# Design review: a nanobody against a Paenibacillus LytTR protein

The target was the LytTR family transcriptional regulator DNA-binding domain-containing protein from Paenibacillus.

Target sequence: MILTCVKIHDRDGSDSDFVEISLYDVNYIDLWQPTKSRECCPAYHTSTGSYIGLRTLKDISKAYAKYGFKSYDRSTVINENMIKQTETDDRGSKVFFDDGSFVRIRTKL

Starting nanobody, numbered sequentially along the chain: QLQLVESGGGLVQAGGSMRLSCAASRNINDYLMGWHRQAPGKQRELVAKILAGFAFYADSVKGRFTISRDNTKNTVYLQMNSLKVEDTAVYYCAARNAITGEDYWGQGTQVTVSS

Predicted structure:
Amino acid sequence: MILTCVKIHDRDGSDSDFVEISLYDVNYIDLWQPTKSRECCPAYHTSTGSYIGLRTLKDISKAYAKYGFKSYDRSTVINENMIKQTETDDRGSKVFFDDGSFVRIRTKL
Amino acid sequence: QLQLVESGGGLVQAGGSMRLSCAASRNINDYLMGWHRQAPGKQRELVAKILAGFAFYADSVKGRFTISRDNTKNTVYLQMNSLKVEDTAVYYCAARNAITGEDYWGQGTQVTVSS
């Protein structure tokens, strides 16, 4: 599953800022807000970078459920196929991925 | 299927302005929208594209051309200012479904810039 996105970081204003990413490489999806915008965009996080896509998290969680994506709270959709381990405390959970990154959610797993 | 129909092309004098329109047959919210052009004897080249409010412009048109979209009208625009003879080409509207990767093209509109 290939998605057309825009780099969040290291944009140089060239055509290379627009990228195709594989949905299978995505660890999780949350929201990113441009500095001068009230509107948030879904942000796709991979081991090679973070990317802006279209639609809403609600639509994304429904569309990608068959690929192992699940909504863990209102701001976070996680690819369950990419989870390495979880750590739970009294405030929620950290979900770790193979690249050493993690995302914090408010849901206790 | 998405259908794209360009309009607004024609003859214009160098230094002039022209606005191209691309009408889509359905909602374009999920699409990377763009303009390409092909001059006689040249390969088709990307002119401009827009996704999620982020626009890209080829160096040859930067500062002179502006891409915009009106999702309520399912329409994409290319405002072309300070036109040069070198801008003479057939201009094509293009759309890529950002979810499926499928590409759609219009039939093109001729822009001719005379000196």

All structures and binding outcomes here were predicted by computation, and none was measured.

## 1. R to K at position 96

In the binder's CDR3, R96 formed a salt bridge with target E20. When K was modeled there, the complex was stabilized, and the mutation was carried forward. K96 kept the positive charge and the same salt bridge, so the contacts did not explain the gain.

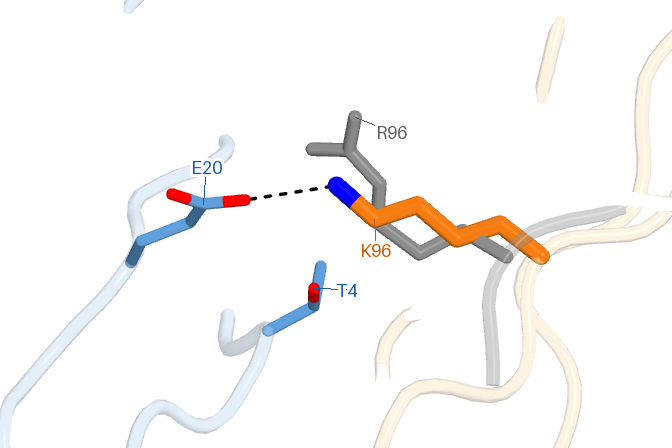
R to K at position 96 near target T4 and E20, with the old side chain gray, the new one orange and target residues blue. In every panel, a dashed line is a polar contact in that particular model; a bond that most other predictions lack is treated as absent in the text.

## 2. F to L at position 54

The binder's F54, in CDR2, lay against target V6, R11, W32 and I52. Per the model, L probably impaired recognition severely compared with the best design so far. No reliable binding arrangement emerged, suggesting that this largely nonpolar patch needed the broad ring.

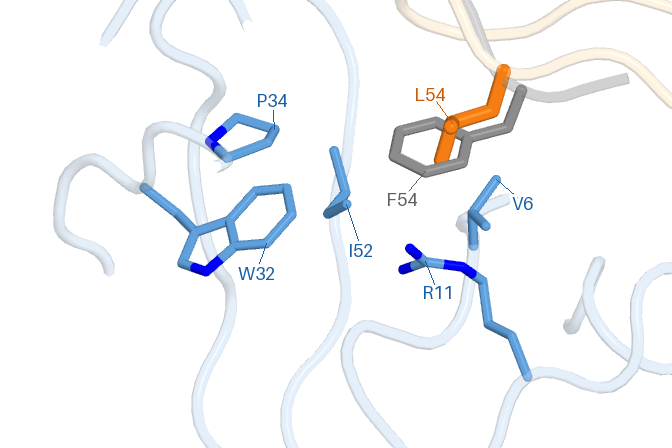
F to L at position 54, among target V6, R11, W32 and I52.

## 3. I to F at position 99

In the best design so far, I99 of CDR3 rested on target L3. In predicted binding, the F variant was greatly improved, and the mutation was kept alongside K96. F99 contacted target M1, L3, L54 and R55, its larger, flat side chain probably spanning nonpolar surface that I covered only partly.

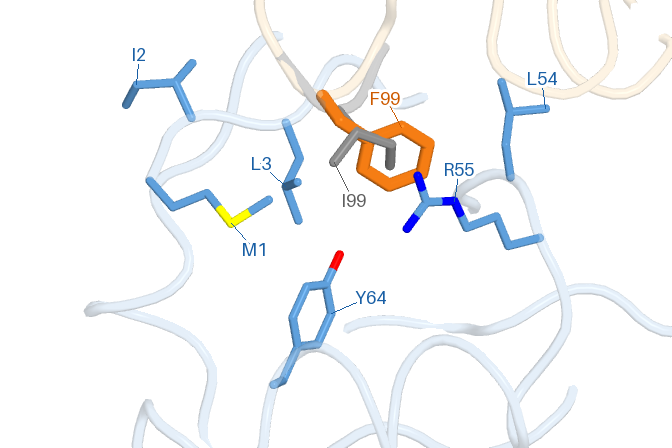
I to F at position 99, with target M1, L3, L54 and R55.

## 4. Y to G at position 31

The binder's Y31, in CDR1, only grazed target L54. When G was modeled in its place, the complex was strongly destabilized, and Y31 stayed. The variant could not be placed with confidence. Losing such a marginal contact hardly explained this, but G may have loosened the loop.

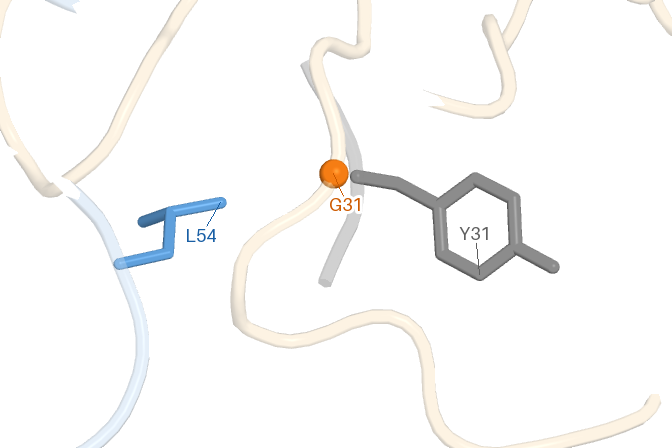
Y to G at position 31, laid onto the earlier design's pose beside target L54.

## 5. F to T at position 56

F56 of CDR2 sat against target S14, D15 and F18. The model indicated that T probably weakened recognition greatly, so it was dropped. The binder's position became uncertain, perhaps because a small polar side chain could not replace the packing against the ring of target F18.

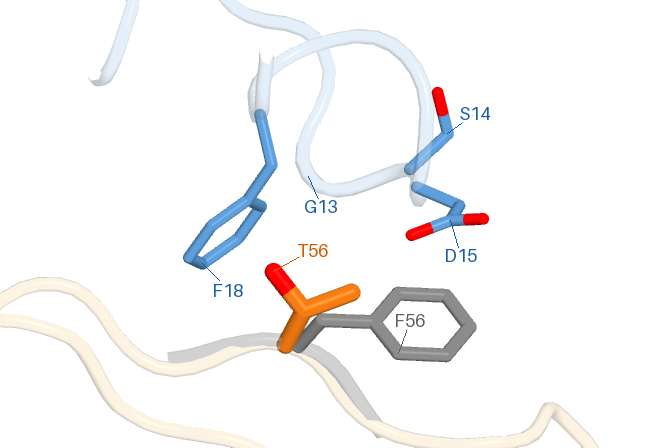
F to T at position 56, overlaid on the earlier design's pose with target S14, D15 and F18.

## 6. F to W at position 99

The binder's F99 touched target M1, L3, L54 and R55. Predicted binding of the W variant was far poorer than that of the best design so far. W99 kept target R55 but traded the others for I60 and Y64, which suggested that the double ring was too large to sit where F had.

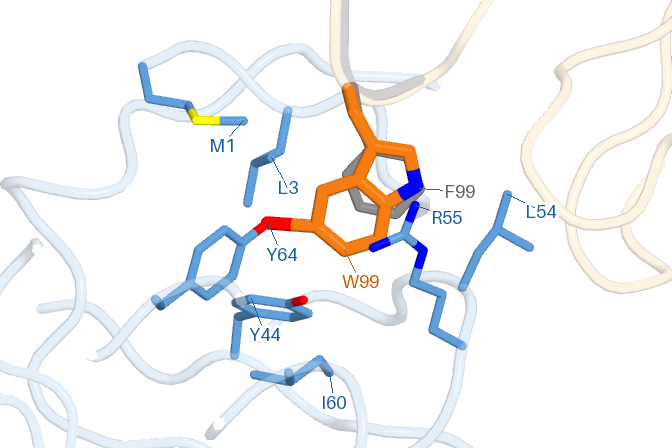
F to W at position 99, with target M1, L3, L54, R55, I60 and Y64.

## 7. N to I at position 29

N29 of CDR1 made only glancing contact with target L54. Modeling I there destabilized the complex, and N29 was retained. I29 brushed the same residue just as lightly, leaving the loss unexplained by the contacts.

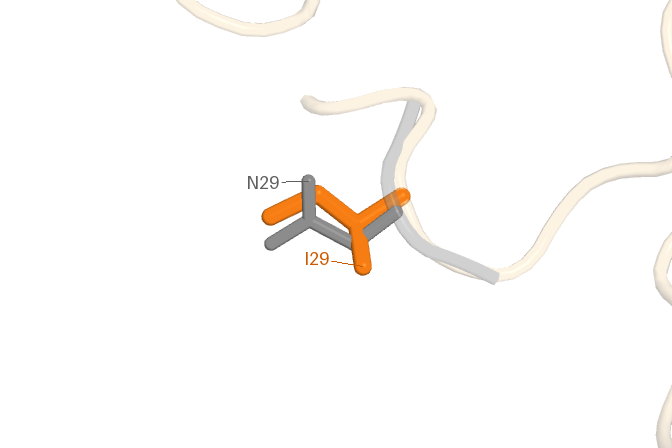
N to I at position 29, with no target residue close enough to be drawn.

## 8. D to Q at position 30

D30 of CDR1 lay against target R55 and formed a salt bridge with it. Per the model, Q probably impaired recognition, and it was not kept. Q30 still touched R55, and binder F99 gained contact with target Y64. The neutral amide lost the salt bridge, however, which likely mattered more.

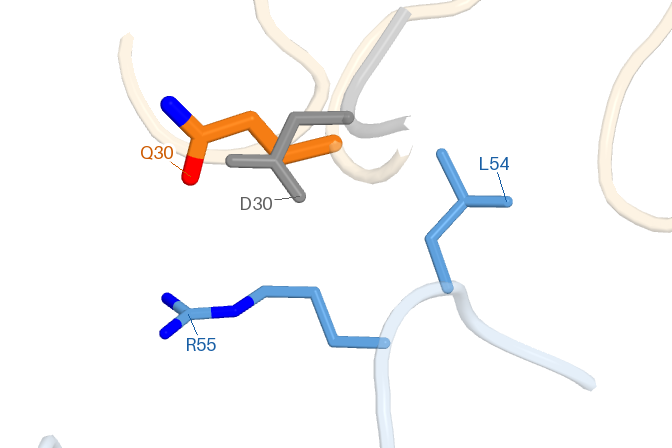
D to Q at position 30, beside target L54 and R55.

## 9. A to K at position 98

A98 of CDR3 shared a backbone-to-backbone hydrogen bond with target T4. In computed binding, the K variant was severely impaired, so A98 stayed. No dependable complex was predicted. With the two backbones so close, there was probably little room for a long, charged side chain.

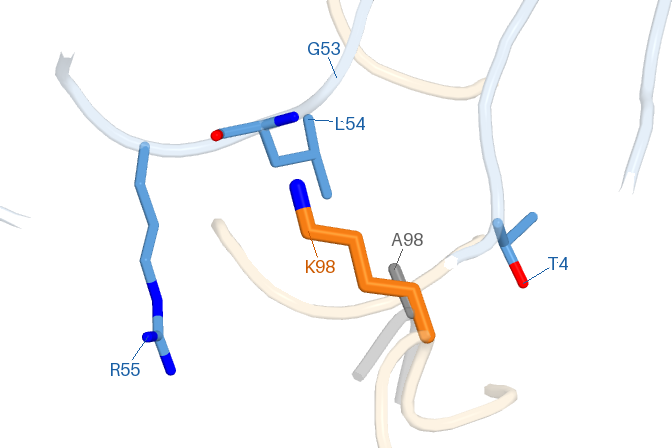
A to K at position 98, laid onto the earlier design's pose near target T4, G53, L54 and R55.

## 10. Y to H at position 31

The binder's Y31 lightly brushed target L54. When H was modeled, the complex was essentially unaffected, and the best design so far kept Y31. H31 made the same faint contact. Since H was tolerated and G was not, a ring here may have served mainly to support CDR1.

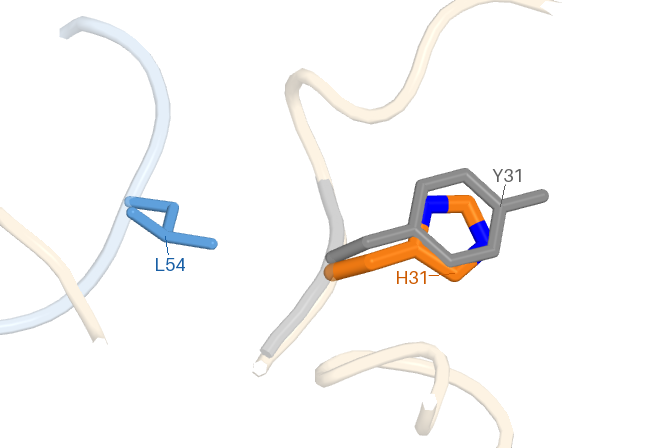
Y to H at position 31, next to target L54.

## 11. F to Q at position 56

The binder's F56 covered target S14, D15 and F18. According to the model, Q probably damaged recognition badly, and it was set aside. As with T, no convincing placement emerged. A longer polar side chain apparently could not stand in for the aromatic face either.

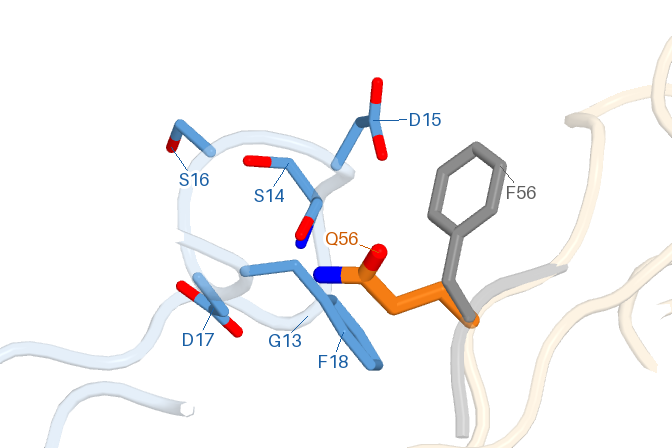
F to Q at position 56, overlaid on the earlier design's pose with target G13 through F18.

## 12. F to L at position 99

The ring of binder F99 spanned target M1, L3, L54 and R55. The L variant was predicted to bind much less well and was dropped. L99 touched only target R55. As with the original I, nonpolar character seemed insufficient without the reach and shape of F.

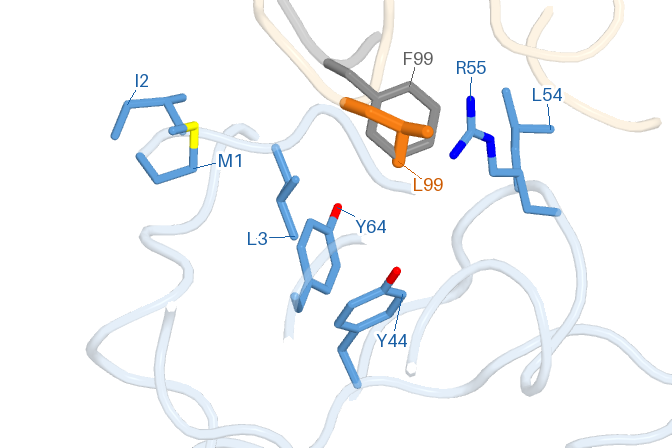
F to L at position 99, among target M1, L3, L54 and R55.

## 13. F to R at position 99

This mutation put a positive charge where binder F99 met target M1, L3, L54 and R55. Per the model, it probably impaired recognition severely, and F99 remained. The prediction gave no trustworthy arrangement. The charge was plausibly a poor match for both the nonpolar residues and the like-charged R55.

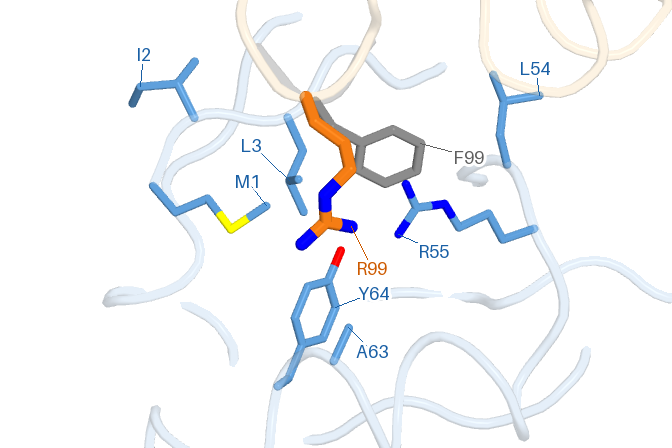
F to R at position 99, laid onto the earlier design's pose with target M1, L3, L54 and R55.

## 14. D to Y at position 30

The binder's D30 paired its charge with target R55. When Y was modeled, the complex was greatly destabilized relative to the best design so far. Y30 leaned on R55 without a salt bridge, and the bridge from binder K96 to target E20 also disappeared. Like Q, Y removed the charge, and its bulk may have shifted the binder as well.

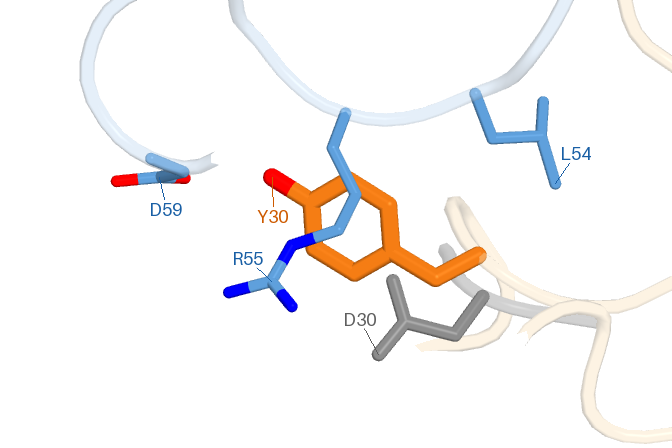
D to Y at position 30, near target L54, R55 and D59.

## 15. L to F at position 32

L32 of CDR1 rested against target F18. In predicted binding, the F variant was heavily impaired, and L32 stayed. The binder could not be positioned reliably, possibly because the rigid ring crowded a space that fitted L.

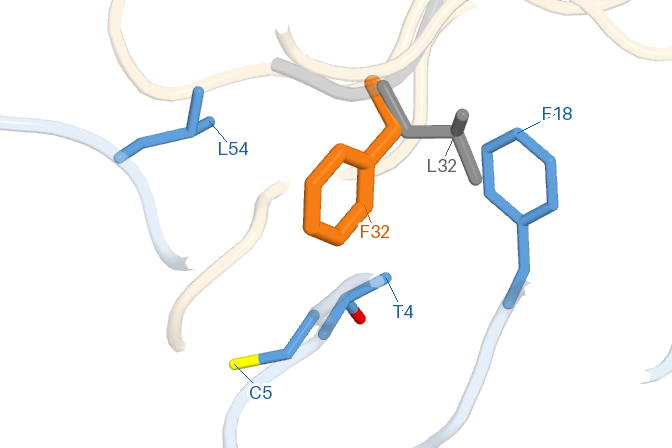
L to F at position 32, overlaid on the earlier design's pose with target T4, C5, F18 and L54.

## 16. F to Q at position 99

The binder's F99 presented a nonpolar face to target M1, L3, L54 and R55. Modeling Q there sharply destabilized the complex, and it was not adopted. Q99 kept only R55 of those partners and formed a hydrogen bond to target Y64. That bond apparently could not repay the lost nonpolar packing.

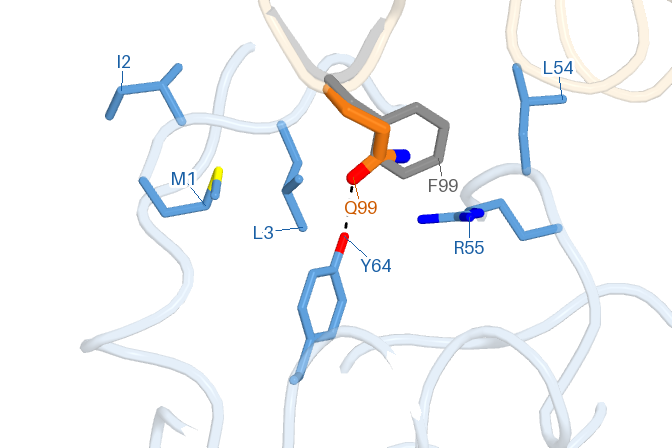
F to Q at position 99, with target M1, L3, L54, R55 and Y64.

## 17. A to Q at position 98

The binder's A98 engaged target T4 through a hydrogen bond between their backbones. The model suggested that Q probably weakened recognition greatly, so A98 was retained. Q98 preserved that bond, added hydrogen bonds to the backbone of target T4 and L54, and pressed against T4, G53 and L54. However, binder L51 lost target T4 and binder F99 lost target L54, as though the larger side chain had displaced its neighbors.

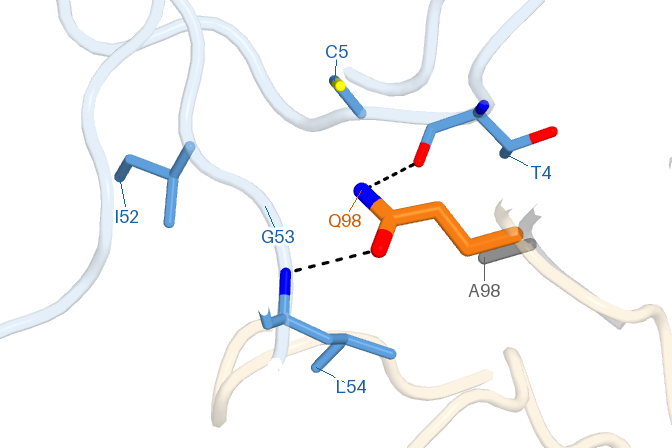
A to Q at position 98, beside target T4, G53 and L54.

## 18. L to I at position 32

The binder's L32 contacted the ring of target F18. Computed binding of the I variant was impaired relative to the best design so far. I32 touched target T4 instead of F18. Together with the F variant, this suggested that the site depended on side-chain shape as well as nonpolar character.

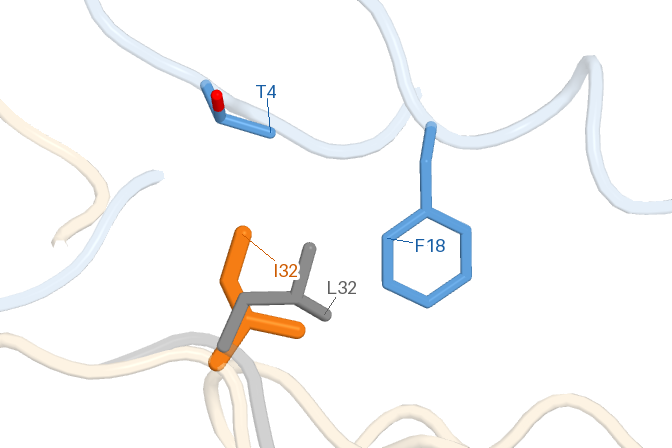
L to I at position 32, with target T4 and F18.

## 19. A to I at position 98

The backbone of binder A98 was hydrogen-bonded to that of target T4. When I was modeled, the complex was strongly destabilized, and the mutation was dropped. I98 kept the bond and lay against target T4 and L54, but binder F99 lost its contact with L54. Charged, polar and nonpolar replacements had all fared badly, making size the likely cause.

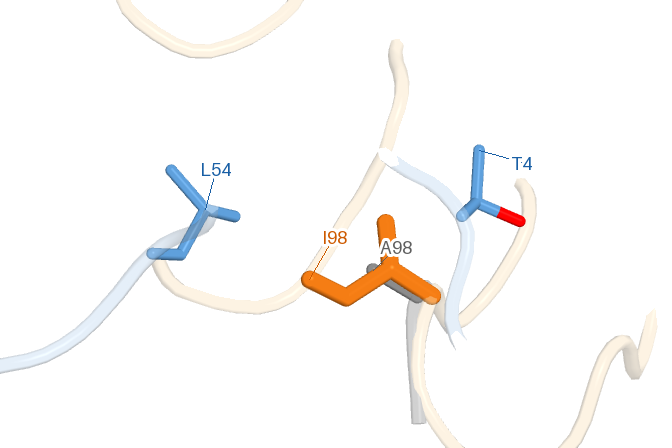
A to I at position 98, near target T4 and L54.

## The best design and what the target favors

The best design overall carried R to K at position 96 and I to F at position 99. It was predicted to bind far better than the starting nanobody, with moderate confidence in the modeled interface.

Final sequence: QLQLVESGGGLVQAGGSMRLSCAASRNINDYLMGWHRQAPGKQRELVAKILAGFAFYADSVKGRFTISRDNTKNTVYLQMNSLKVEDTAVYYCAAKNAFTGEDYWGQGTQVTVSS

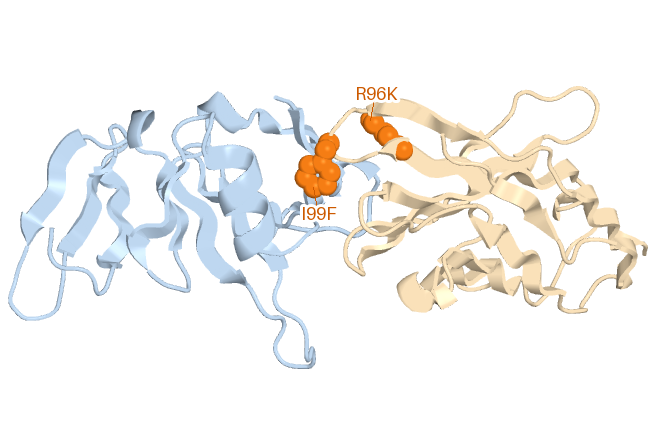
The whole final complex, with the target pale blue, the binder pale orange and the mutated side chains K96 and F99 as orange spheres.

The predictions favored an interface carried by three aromatic binder residues: F54 against target V6, R11, W32 and I52; F56 against target S14, D15 and F18; and F99 against target M1, L3, L54 and R55. Every nonaromatic alternative tried at these positions did much worse, as did the larger W at 99. Binder L32, against target F18, was preferred to both I and F. Binder L51 also packed broadly, though it was never varied.

The favored design had complementary charges too, pairing binder D30 with target R55, binder K96 with target E20, and the untested binder K49 with target D15. Position 98 did best with a small A at the backbone hydrogen bond to target T4, while position 31 accepted either Y or H.

The predictions argued against removing the charge at binder position 30, putting G at 31 or I at 29, and adding bulk at 32 or 98. They favored preserving the packing of F99 over gaining new contacts at its expense.